# Antibody substitutions at the surface of a zinc-finger domain protein

The target was a transcription factor zinc-finger domain-containing protein from Streptomycetaceae, or possibly one domain of it.

Target sequence: MRCPRCEEPLAELMGPLRRQPDTLWWQCGSCGWLGRRRTAAGAALREIRRYEGRDALCPWCGDEDMVVEEGSEGIRSDGVPGRWMTDVCLSCGRVGAWFRGVSGERLVWPSGLGGPR

Starting antibody Fv: VH: EVQLQESGPSLVKPSQTLSLTCSVTGDLISRTAWSWIRKFPGNKLEYMGYIGYDGGTAYHPSLKSRISITRDTSKNQYYLQLNSVTTEDTATYYCARGGGAYWGQGTSVTVSS VL: DIVLTQSPATLSVTPGDSVSLSCRASQSINRYLHWYQQKSHESPRLLIKYASTRESGIPSRFSGSGSGTDFTLSINSVETEDFGMYFCQQAYGDIGTFGGGTKLEIK

Binder residues carry the prefix H: (heavy chain) or L: (light chain), and target residues have none. Numbering is sequential along each chain, not by an antibody scheme. All structures and binding effects here were computed, and none was measured.

The site consisted mostly of loops: M14 to R19, L57 to D65, and L90 with S91. Helix residue R54 and strand residue R94 completed it. The heavy chain lay mainly along L57 to E64, while the light chain met R18, R19, D63, L90, S91 and R94. Each variant was built from and compared with the current lead, initially the starting Fv.

## 1. H:T32L

H:T32, in CDR-H1, packed against L57, P59 and G62 and hydrogen-bonded to the backbone of C58 and G62. Leucine was predicted to diminish binding sharply, and the complex could not be modelled reliably. Leucine is bulkier and has no hydroxyl, so it probably spoiled both the fit and the hydrogen bonding.

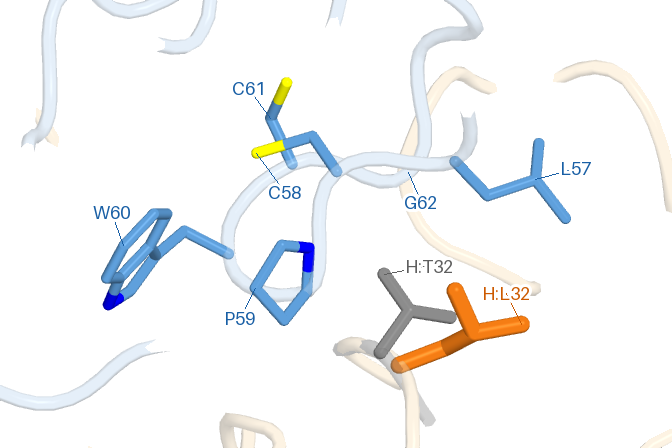
H:T32L beside L57 to G62, with the old side chain gray, the new one orange and target residues blue. These views use one predicted model apiece and draw its polar contacts as dashes; the text counts only contacts that most of the models share.

## 2. H:G98Y

H:G98, in CDR-H3, only grazed C61 and G62. The tyrosine variant was far inferior by the score and had no dependable binding mode. Light contact need not mean spare room: a glycine may lie too close to the target, or adopt too unusual a backbone shape, to accept a side chain.

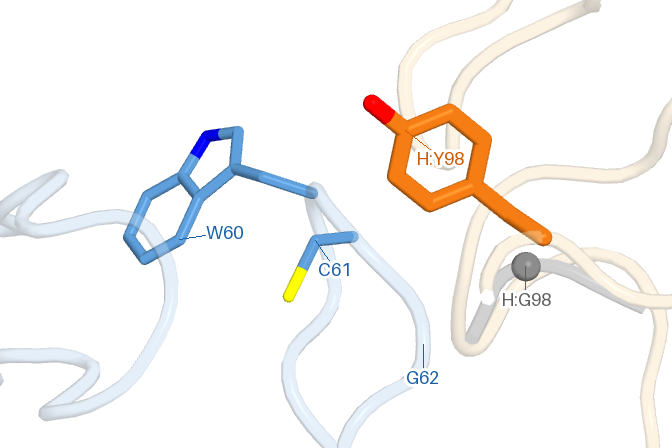
H:G98Y overlaid on the lead's pose, near W60, C61 and G62.

## 3. L:Y50K

L:Y50, in CDR-L2, hydrogen-bonded to D63 and rested against D63 and S91. Lysine was predicted to boost binding, and this variant became the current lead. L:K50 formed a salt bridge with D65 and both packed against and hydrogen-bonded to S91. A flexible, positive side chain plausibly suited the acidic run of D63, E64 and D65 better than a neutral ring.

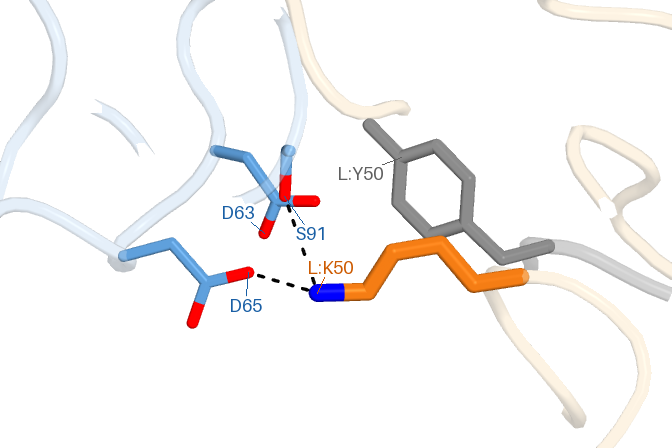
L:Y50K with D63, D65 and S91.

## 4. H:Y53F

The ring of H:Y53, in CDR-H2, lay against P59 and W60. Phenylalanine left predicted binding essentially unchanged, so the lead was kept. It preserved both contacts and reached L113. Elsewhere, H:R31 gained packing against R54, while L:Y32 lost its hydrogen bond to the R18 backbone. The ring apparently did the work here, with little help from the hydroxyl.

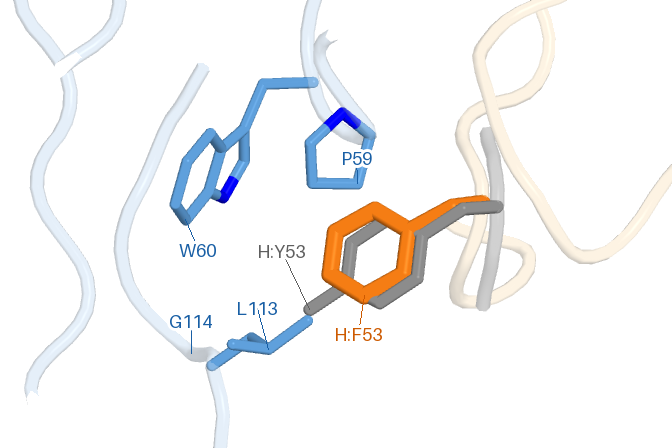
H:Y53F with P59, W60, L113 and G114.

## 5. H:G98P

In the current lead, H:G98 brushed C61, G62 and D63. With proline, the antibody was predicted to bind worse. H:P98 still skimmed C61 and G62, but the backbone hydrogen bond between H:G99 and C61 disappeared, as did the bond from L:Y32 to R18. Proline restricts backbone angles and may have pulled its neighbour out of alignment.

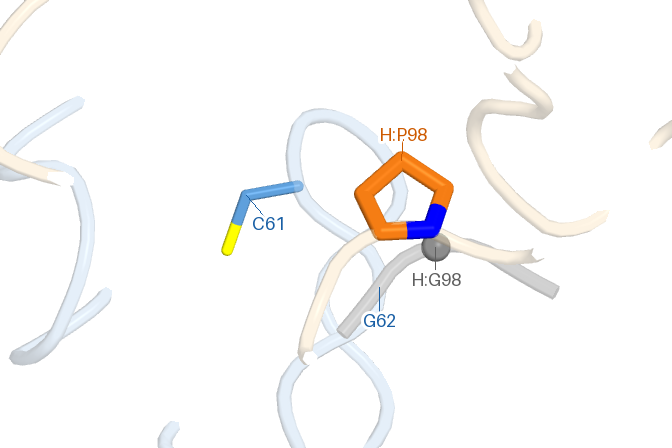
H:G98P next to C61 and G62.

## 6. H:A33P

H:A33, in CDR-H1, made only glancing contact with P59 and W60. Proline was predicted to diminish binding greatly, and no trustworthy complex emerged. Its ring removes a backbone NH and constrains the preceding residue, so it may have disturbed the placement of H:T32.

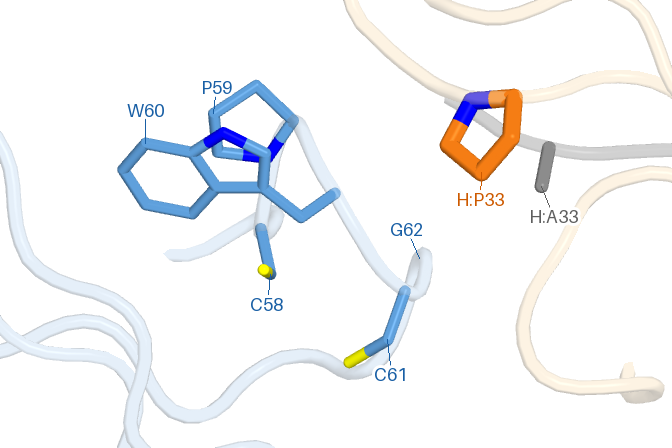
H:A33P alongside C58 to G62.

## 7. L:R31V

L:R31, in CDR-L1, had originally hydrogen-bonded to the L90 backbone, but in the current lead it merely brushed G15. The valine variant was about level by the score and was not carried forward. L:V31 made no lasting target contact, and L:Y32 lost its bond to R18. The arginine seemed to contribute little in this setting.

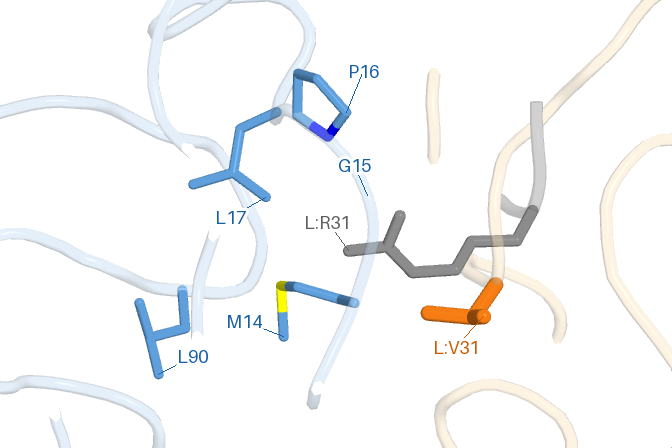
L:R31V near M14 to L17 and L90.

## 8. H:T32D + H:A101R + L:R31D + L:K50Y

Before these substitutions, H:T32 held the loop from L57 to G62, and H:A101 in CDR-H3 had no stable target contact. L:R31 grazed G15, and L:K50 engaged D65 and S91. The combination was predicted to bind far worse, with no reliable placement on the target. Burying a charge at H:32 and removing the D65 salt bridge were both plausible costs, but this variant could not separate the four effects.

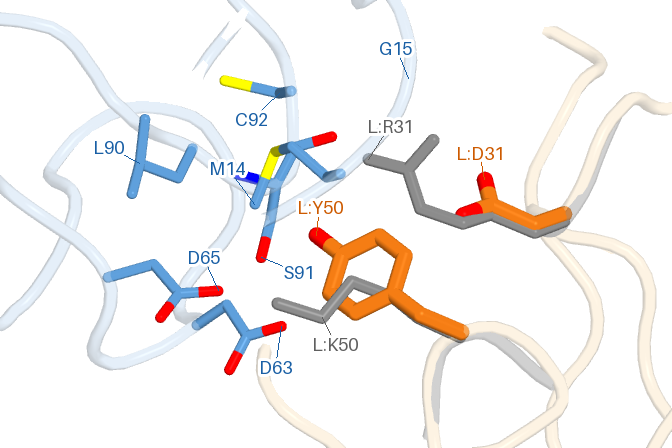
L:K50Y and L:R31D overlaid on the lead's pose, with M14, G15, D63, D65 and L90 to C92.

## 9. L:Y32E

L:Y32, in CDR-L1, hydrogen-bonded to the backbone of R18. Glutamate was superior by the score and joined L:K50 in the new lead. L:E32 also bonded to that backbone, so the contacts did not explain the gain. A negative charge near R18 and R19 might have helped, although it formed no salt bridge.

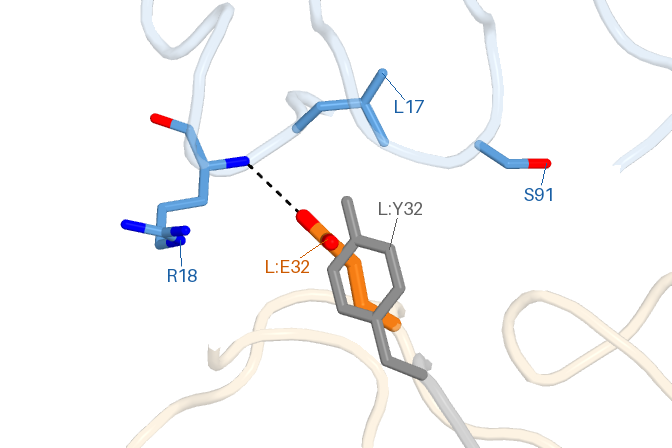
L:Y32E with L17, R18 and S91.

## 10. L:K50Y

L:K50 paired with D65 and packed against S91. Restoring tyrosine, this time alone, was predicted to diminish binding. L:Y50 kept the packing and bonded to the S91 backbone, but the D65 salt bridge was gone and the antibody shifted on the target.

The salt bridges from H:D27 to R54 and from L:D94 to R19 also broke. H:Y53 exchanged W60 for G114, and L:E32 gained packing against R18. Lysine, now favored in two backgrounds, probably helped position the whole interface and stayed in the lead.

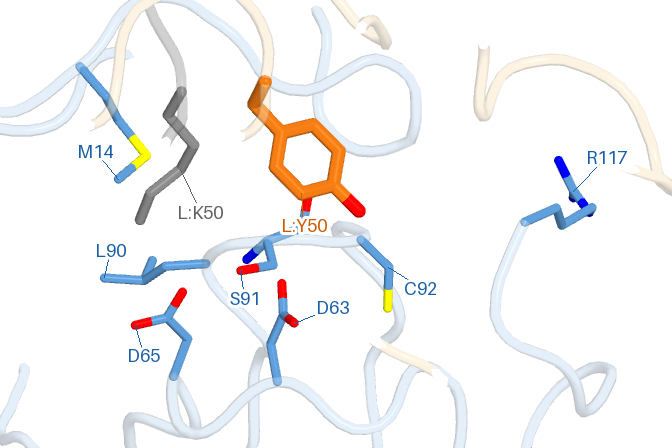
L:K50Y with nearby target residues, including D63, D65, L90 and S91.

## 11. H:R31Q

H:R31, in CDR-H1, packed against R54, bringing two positive charges close together. Glutamine was predicted to bind worse. It made only faint contact with L57, C58, P59 and R117. Arginines can stack despite their like charges, and the lost packing may have outweighed any relief from repulsion.

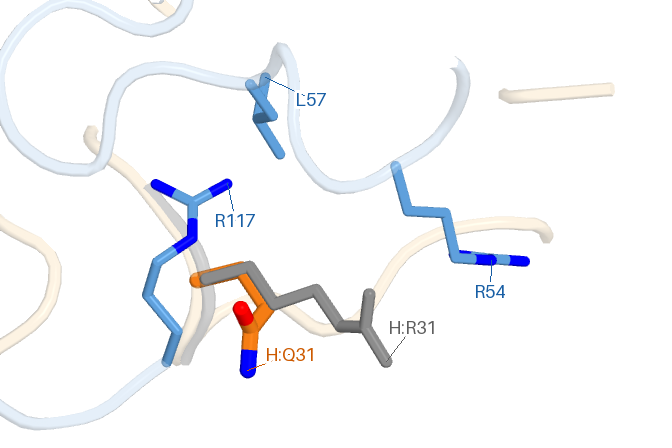
H:R31Q with R54, L57 and R117.

## 12. H:G98E

H:G98 still lay lightly against C61, G62 and D63. A large drop in binding was predicted for glutamate, and the complex could not be placed with confidence. Nearby acidic residues may have repelled it. However, neutral tyrosine and proline had also fared poorly, which pointed to limited space or backbone geometry as the shared cause.

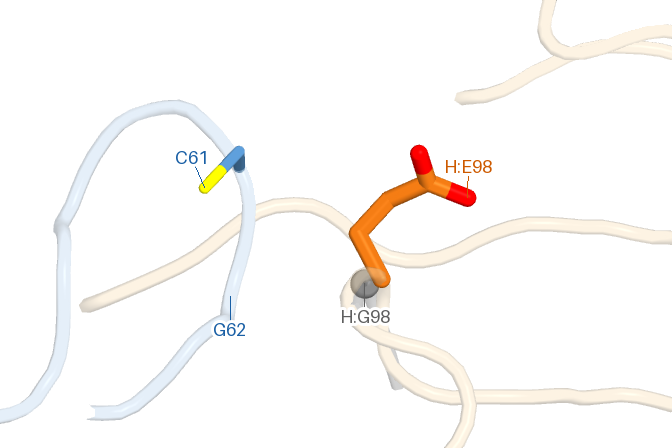
H:G98E overlaid on the lead's pose, beside C61 and G62.

## 13. H:T32N

H:T32 retained its packing against L57, P59 and G62 and its bonds to the C58 and G62 backbone. Asparagine was far inferior by the score and gave no credible binding mode. Since asparagine can form hydrogen bonds, polarity alone seemed insufficient. The loop probably required threonine's compact, branched shape and the exact reach of its hydroxyl.

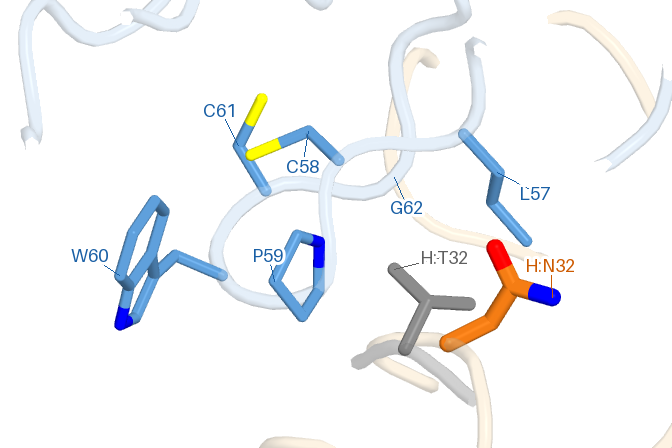
H:T32N overlaid on the lead's pose, with L57 to G62.

## 14. H:R31G

This substitution removed the H:R31 side chain that leaned against R54. The variant was predicted to bind worse, and the lead was unchanged. H:G31 only skimmed R54, L57, C58 and P59, although L:D94 gained a salt bridge with R94. As with glutamine, the loss of arginine's packing was a likely cost.

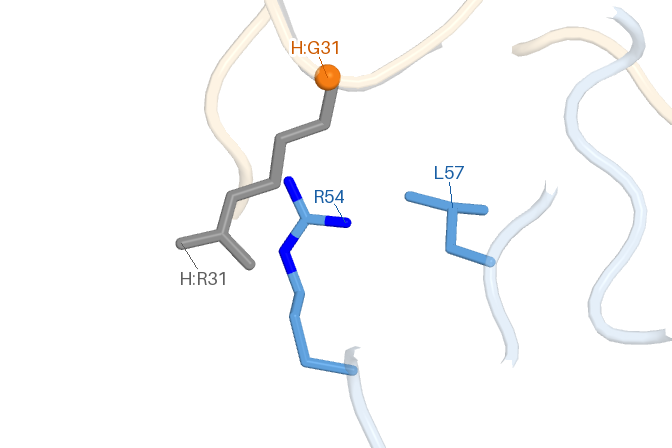
H:R31G with R54 and L57.

## 15. H:Y53F + L:R31D + L:E32F + L:G93T

In the current lead, H:Y53 packed against P59 and W60, L:R31 brushed G15, and L:E32 bonded to the R18 backbone. L:G93, in CDR-L3, had no persistent target contact. Together, the four substitutions were predicted to boost binding, and all were carried forward.

H:F53 preserved the ring contacts, L:D31 hydrogen-bonded to the G15 backbone, and L:T93 lightly touched R18. L:F32 gave up the hydrogen bond and packed against L17 and S91, while H:A33 gained packing against C61. The new light-chain contacts may have improved the fit, but no single substitution could be credited. H:Y53F alone had been neutral in an earlier lead.

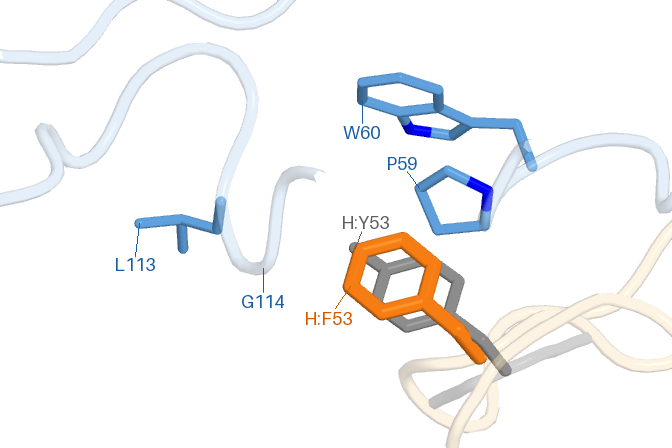
H:Y53F in the combined variant, with P59, W60, L113 and G114.

## The resulting design

Variant 15 was the best overall and was predicted to bind far better than the starting Fv, with moderate confidence in its modelled interface. It differed from the start by H:Y53F + L:R31D + L:Y32F + L:Y50K + L:G93T.

Final sequence: VH: EVQLQESGPSLVKPSQTLSLTCSVTGDLISRTAWSWIRKFPGNKLEYMGYIGFDGGTAYHPSLKSRISITRDTSKNQYYLQLNSVTTEDTATYYCARGGGAYWGQGTSVTVSS VL: DIVLTQSPATLSVTPGDSVSLSCRASQSINDFLHWYQQKSHESPRLLIKKASTRESGIPSRFSGSGSGTDFTLSINSVETEDFGMYFCQQAYTDIGTFGGGTKLEIK

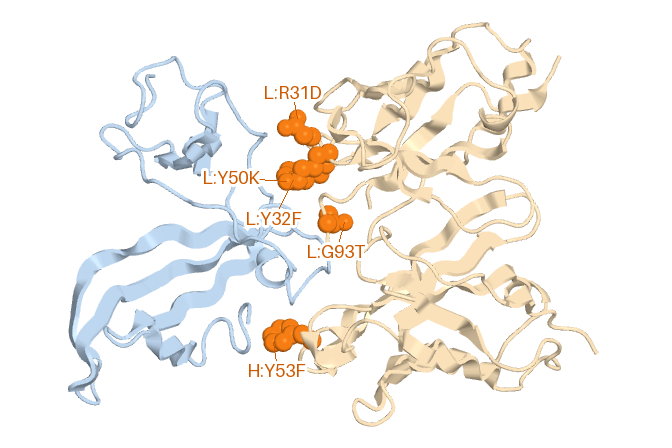
The final complex, with the target pale blue, the binder pale orange and side chains that differ from the start as orange spheres.

## What this target asks of a binder

Along L57 to G62, the predictions favored a close fit: threonine at H:32, alanine over proline at H:33, glycine at H:98, and an aromatic ring at H:53 against P59 and W60. They also preferred arginine to glutamine or glycine at H:31, despite the neighbouring R54.

Around that core, the best model matched charges. L:K49 (a framework residue), H:R97 and L:K50 paired with D63, E64 and D65 respectively, while L:D94 met R18, R19 and R94. Of these binder positions, only L:50 was varied, and lysine was preferred to tyrosine.

Along G15 to R18, the model used backbone hydrogen bonds from L:D31, L:N30 and L:Y92, with L:F32 packing against L17 and S91. This edge appeared more tolerant: glutamate had outperformed tyrosine at L:32, and L:D31, L:F32 and L:T93 were favored only as part of a group.

The predictions argued most strongly against larger side chains at H:32, tyrosine or glutamate at H:98, and proline at H:33. They also disfavored proline at H:98 and giving up the lysine that reached D65.